Substitutions in a minibinder against a MerR family regulator

The target is a MerR family transcriptional regulator from Actinomycetes.

Target sequence: MRIGELARRAGVSTRALRYYEEQGLLHPQRTVHGHRDYPESAVSRVALIRQLYAAGLTSRLIFAVLPAIDARHLEPALLRRLLDERAGIHLKLAELQEKGRRLDMLIERATQPSAEPCPALLDSAPHGPSPTRRRGGRHSASDNTSG

Starting binder, the first reference: HRSSRERRRRKRRLKREAREFYRKAERAFREYLRYAREGGSGGRRKAERAYEEYEKAKLMGFLLLLLAAQ

All structures and effects here are computed, not measured, with each outcome drawn from a comparison of predicted interfaces.

Q: What does Q70D do at the binder's C-terminal tip?

A: It is expected to leave affinity about the same. Q70 rests against target S44 and A47, while the shorter, charged aspartate only grazes these and V43. That contact seems to contribute little, and the reference stays.

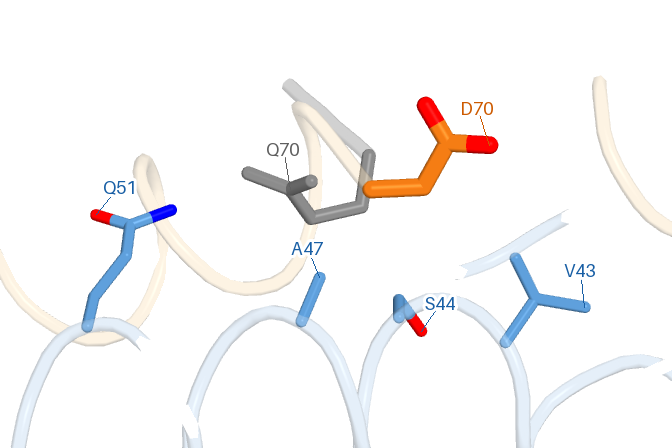
Q70D near target V43, S44, A47 and Q51, with the old side chain gray, the new one orange and target residues blue. Only one of the repeated predictions is pictured each time, with dashes for its possible hydrogen bonds; the description keeps to bonds found in a majority of the models.

Q: How does R10K, in the binder's first helix, compare?

A: No real change in affinity is predicted, so R10 remains. Lysine keeps the charge but gives up the hydrogen bond to target S44, while binder L66 picks up target Q51. The bond may be dispensable or its loss offset.

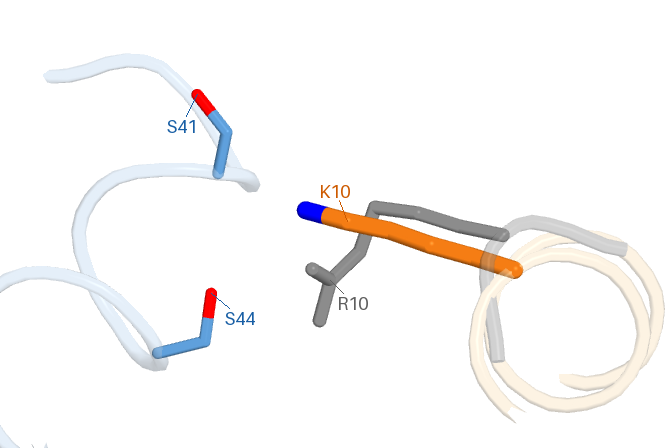
R10K beside target S41 and S44.

Q: What follows from E52K + M60K + L63H in the binder's second helix?

A: The mutant is expected to reduce affinity greatly and is dropped. In the reference, E52 touches target P76, M60 lies against I69, R72, H73 and L74, and L63 meets I69. The mutant has no reliable placement. Polar groups on this largely hydrophobic patch are a plausible cause, though no substitution is isolated.

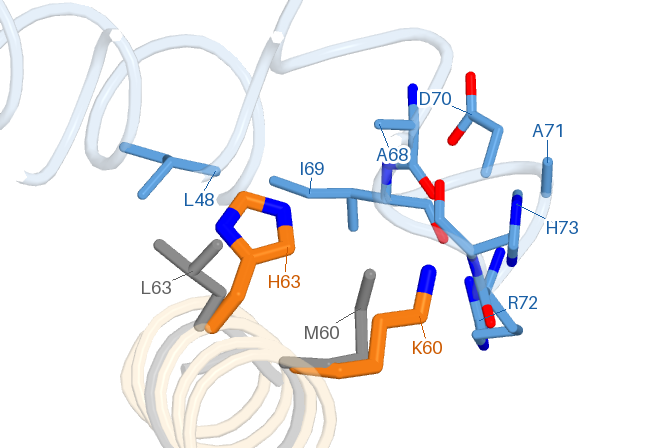
M60K and L63H laid onto the reference pose, near target L48, I69, R72 and H73.

Q: What is the effect of L63F in the second helix?

A: This substitution is expected to enhance affinity, and the mutant becomes the reference. Leucine contacts target I69, whereas phenylalanine also reaches V65. The larger nonpolar ring probably fills this hydrophobic surface more completely.

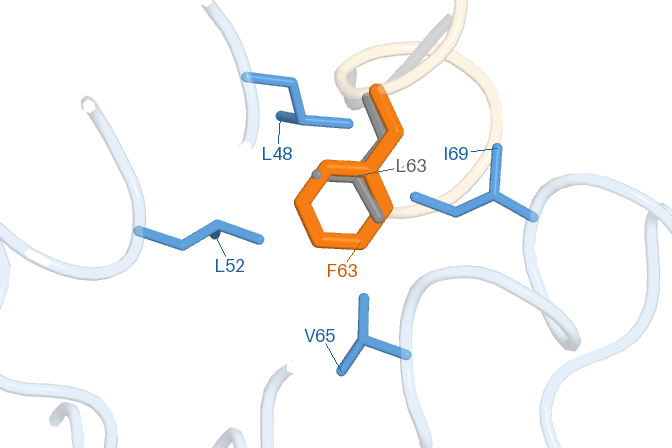
L63F among target L48, L52, V65 and I69.

Q: What about S41R + R44K + G61A, all in the binder's second helix?

A: Predicted affinity hardly moves, and the reference stands. None of these binder positions keeps a steady contact with the target before or after, which fits the outcome.

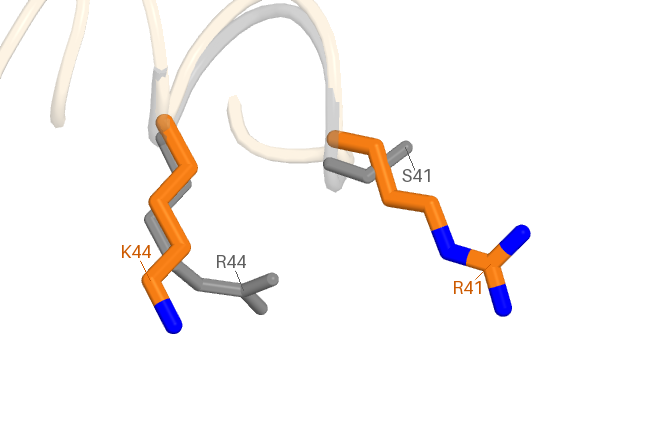
S41R and R44K, with no target residue close enough to draw.

Q: How does E17F + L64I, with a substitution in each helix, fare?

A: A large reduction in affinity is expected, so neither is kept. Binder E17 forms a salt bridge with target R72, and L64 leans on the same arginine. Phenylalanine removes the charge and isoleucine reshapes the neighboring surface. Either could matter, but the mutant's pose is too uncertain to tell.

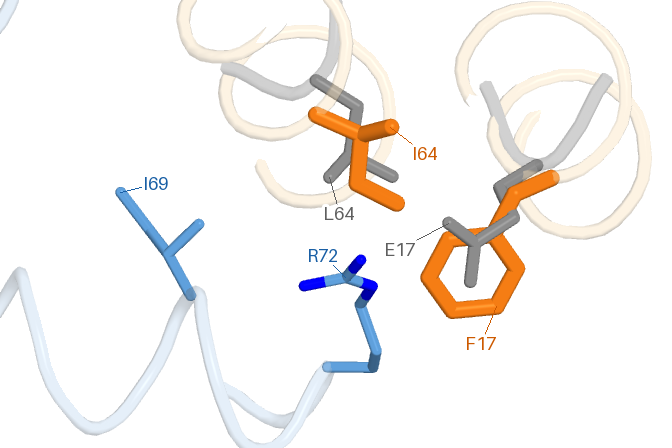
E17F and L64I laid onto the reference pose, beside target I69 and R72.

Q: What happens with L14N + E17M + F63K?

A: Affinity is predicted to fall sharply, and the mutant is set aside. Binder L14 only brushes target R72, but E17 pairs with its charge and F63 covers target V65 and I69. No dependable pose emerges, perhaps because the mutant both removes the salt bridge and puts a charge on a hydrophobic patch.

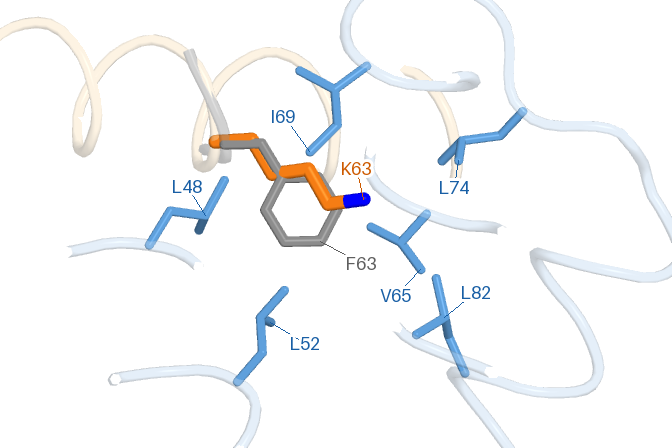
F63K near target L48, L52, V65, I69, L74 and L82.

Q: What does K56L + F63I do along the second helix?

A: It is expected to reduce affinity severely and is discarded. In the reference, K56 lies along target L74 and L79, and F63 spans V65 and I69. Both replacements are nonpolar, yet the mutant cannot be placed with confidence. Hydrophobicity alone seems insufficient, and shape at either position may matter.

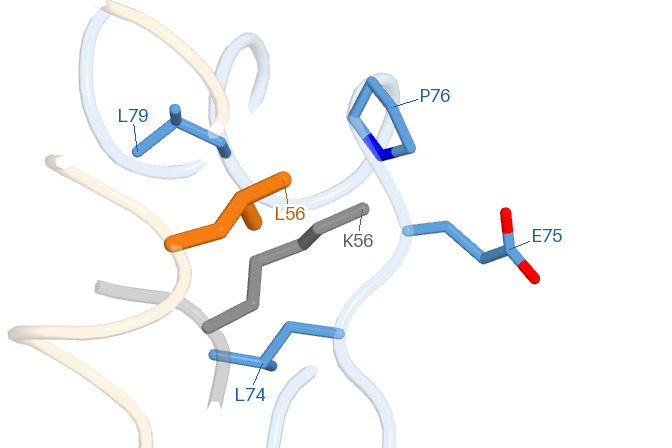
K56L beside target L74, E75, P76 and L79.

Q: What is the result of L66P, late in the second helix?

A: Lower affinity is expected, so L66 stays. Leucine packs against target L48, while proline merely skims Q51, and binder Q70 loses target S44. New contacts from binder E52 to target L79 and binder F63 to target L52 evidently do not compensate. Proline lacks a backbone hydrogen bond donor and probably distorts the end of the helix.

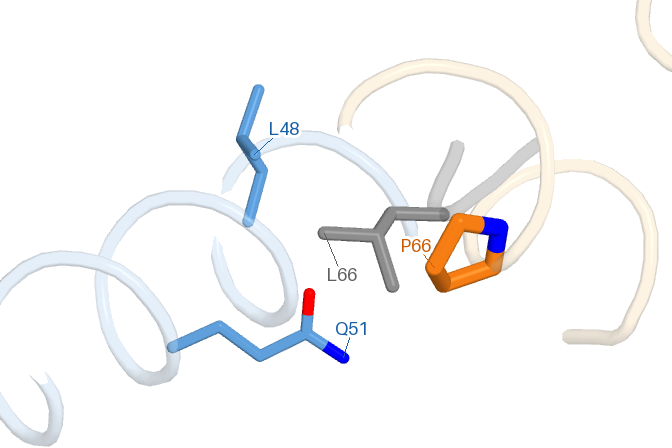
L66P near target L48 and Q51.

Q: How does R7L, early in the first helix, compare?

A: Affinity is expected to hold roughly steady, and R7 is retained. The arginine forms a salt bridge with target E40 but also sits near the positive target R9. Leucine engages neither, so the lost attraction and the relieved repulsion may cancel.

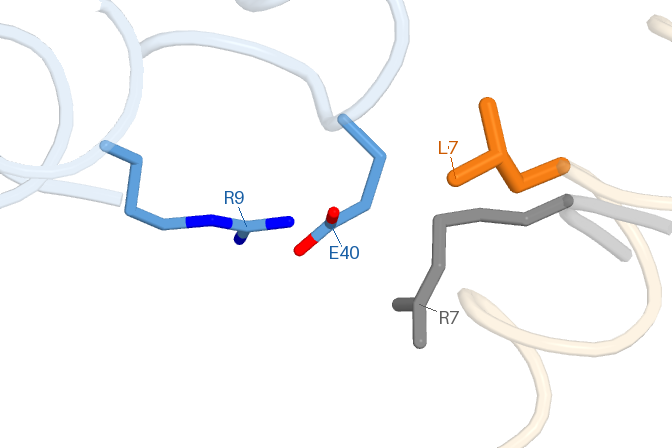
R7L near target R9 and E40.

Q: What comes of L14V + L64G?

A: The pair is predicted to reduce affinity greatly and is not kept. Binder L14 lightly touches target R72 and L64 packs against it, but the mutant has no trustworthy pose. Both side chains shrink, and glycine can also loosen a helix, so the support around R72 may be weakened.

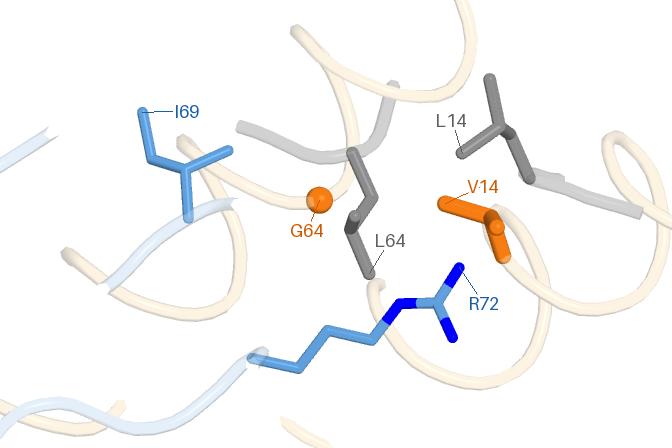
L64G and L14V beside target I69 and R72.

Q: What is the effect of R10L + F21Q + F63Y?

A: Much lower affinity is expected, leaving the reference in place. Binder R10 hydrogen-bonds to target S44, F21 packs against R72, and F63 against V65 and I69. The mutant's placement is uncertain. Since R10K loses that hydrogen bond harmlessly, likelier causes are the missing ring at position 21 or a hydroxyl among nonpolar residues at 63.

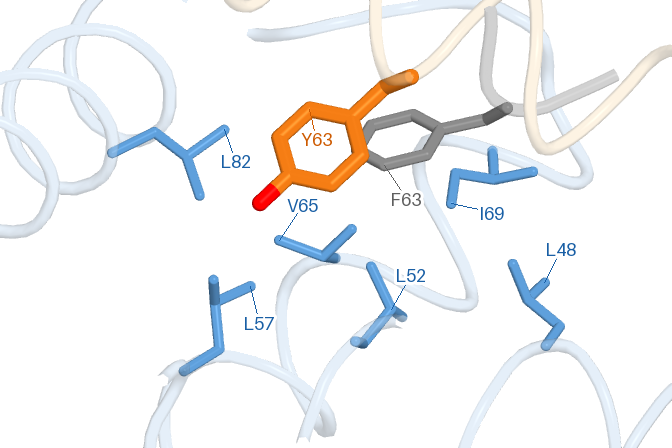
F63Y among target L48, L52, L57, V65, I69 and L82.

Q: How does E17Y + E55V fare?

A: It is expected to reduce affinity markedly and is dropped. Binder Y17 still lies against target R72 but cannot form a salt bridge, and binder L64 loses that arginine too. In the second helix, the short V55 scarcely reaches target L79, which E55 packs against. A new contact between binder L66 and target Q51 apparently cannot make up the losses.

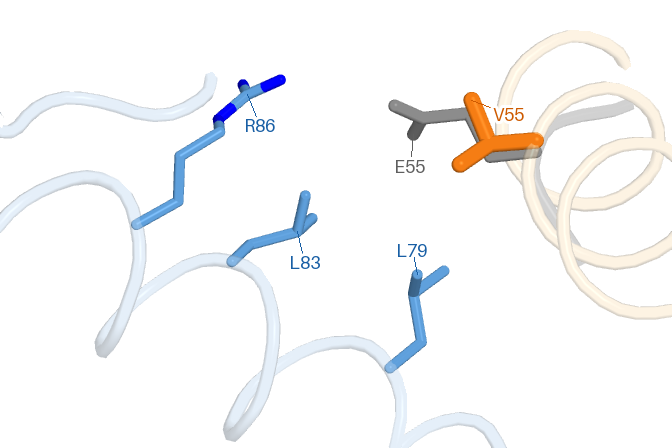
E55V near target L79, L83 and R86.

Q: What about E17D + F21H in the first helix?

A: Predicted affinity drops steeply, and the reference is unchanged. Binder E17 and F21 both engage target R72, and the mutant yields no convincing pose. Aspartate keeps the charge with less reach, and histidine offers a smaller, more polar ring, so this site may demand precise geometry.

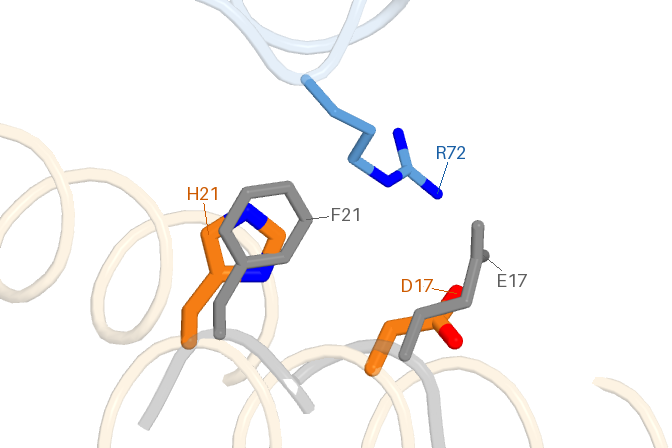
E17D and F21H around target R72.

Q: What follows from R7Y + M60L + L64G?

A: A large loss of affinity is expected, so none is carried forward. Binder Y7 no longer holds target E40, L60 keeps R72, H73 and L74 but misses I69, and G64 leaves R72. The binder shifts, bringing its R13 near the like-charged target R72 and trading several contacts along the second helix. Given the neutral R7L, positions 60 and 64 are the likelier causes.

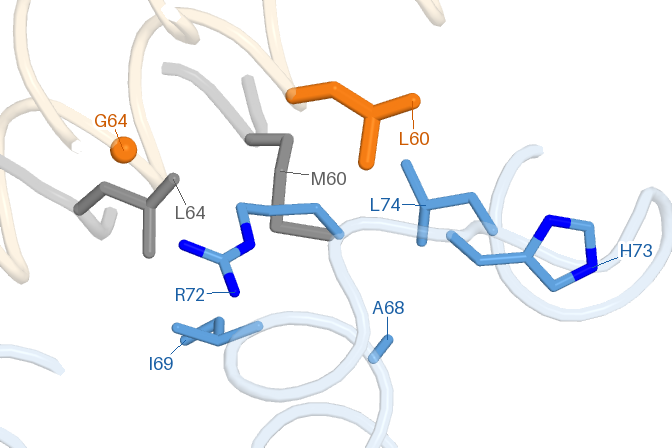
M60L and L64G beside target A68, I69, R72, H73 and L74.

Q: What does E55L + K58E + Q70N do?

A: The combination is expected to enhance affinity and becomes the reference. Binder E55 touches target L79, while L55 also reaches L83, matching a nonpolar side chain to a nonpolar surface. Binder position 58 has no steady contact either way, and N70 keeps target S44 and A47. L55 is the most plausible contributor, although it is not tested alone.

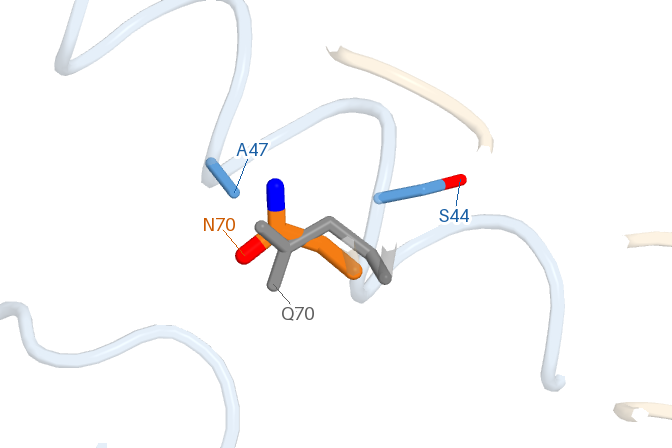
Q70N beside target S44 and A47.

Q: What is the result of E17Q + Y51N?

A: Affinity is expected to fall greatly, and the mutant is set aside. Binder Q17 replaces the salt bridge to target R72 with a hydrogen bond, and the pose shifts. Binder position 51 has no stable target contact before or after. This points toward the lost charge, though Y51N could affect the binder's own fold.

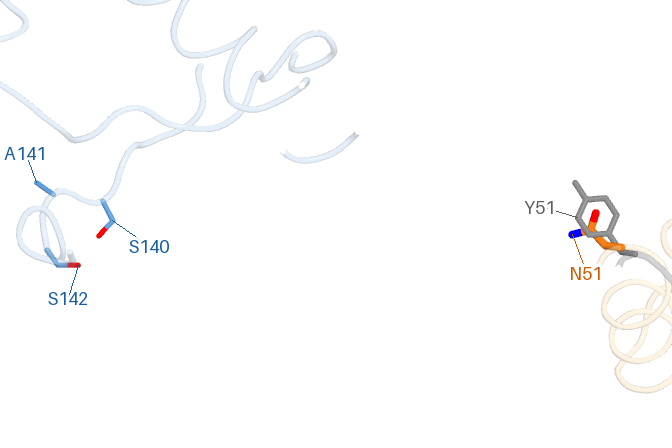
Y51N with target S140, A141 and S142.

Q: How does K56A + L66I, in the second helix, compare?

A: Enhanced affinity is expected, and this mutant takes over as the reference. Binder A56 only grazes target L74 and L79, where lysine packs, while I66 keeps target L48 and adds Q51. The gain could come from removing a charge beside the leucines, from a better fit at position 66, or from both.

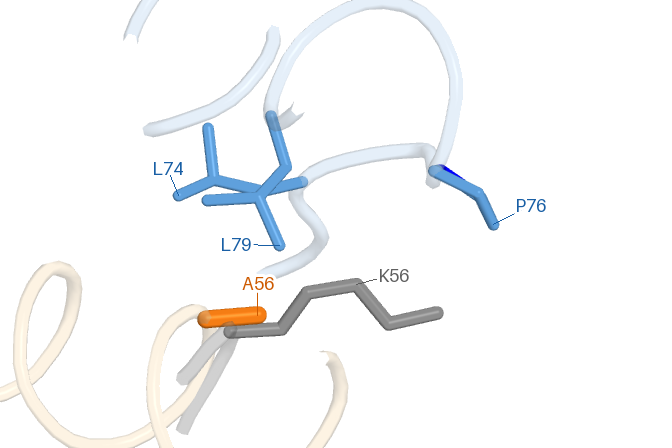
K56A near target L74, P76 and L79.

Q: What happens with E52A + I66W + N70S?

A: The mutant is expected to reduce affinity and is not kept. In the current reference, binder E52 packs against target L79 and forms a salt bridge with R80. Alanine loses the bridge and hardly meets L79. Binder W66 retains target L48 and Q51, but S70 gives up A47, and binder R10 loses target S41. The missing bridge is one plausible cause among several.

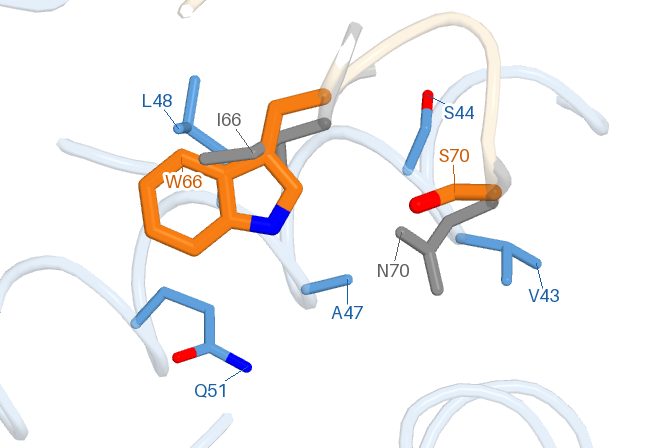
I66W and N70S near target V43, S44, A47, L48 and Q51.

The best design overall carries E55L + K56A + K58E + L63F + L66I + Q70N. It has a confidently modelled interface and is expected to enhance affinity greatly over the start.

Final binder: HRSSRERRRRKRRLKREAREFYRKAERAFREYLRYAREGGSGGRRKAERAYEEYLAAELMGFFLLILAAN

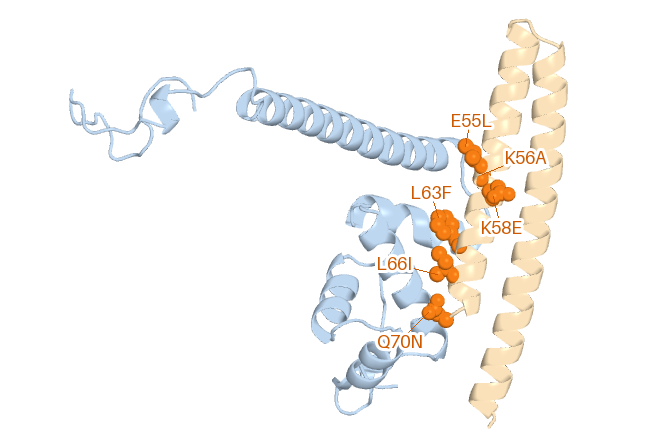
The final complex, with the target pale blue, the binder pale orange and side chains that differ from the start as orange spheres.

The predictions favor a well-fitted nonpolar face on the binder's second helix. The clearest evidence is for F63, which in the final design covers target L52, V65 and I69. Around it, binder L55 meets target L79 and L83, L59 meets L74, M60 spans I69 and R72 to L74, and I66 and L67 cover L48. A small alanine is accommodated at binder position 56.

They also favor surrounding target R72 with binder E17 for charge and F21 and L64 for packing. Every mutant altering these positions is predicted to bind far more weakly, though each carries more than one substitution. Binder E52 may add a useful salt bridge to target R80, while positions 7, 10 and 70 tolerate some change.

The predictions argue against proline at binder position 66 and, less directly, against glycine at 64, polar or charged side chains at 60 and 63, and replacing the glutamate at 17.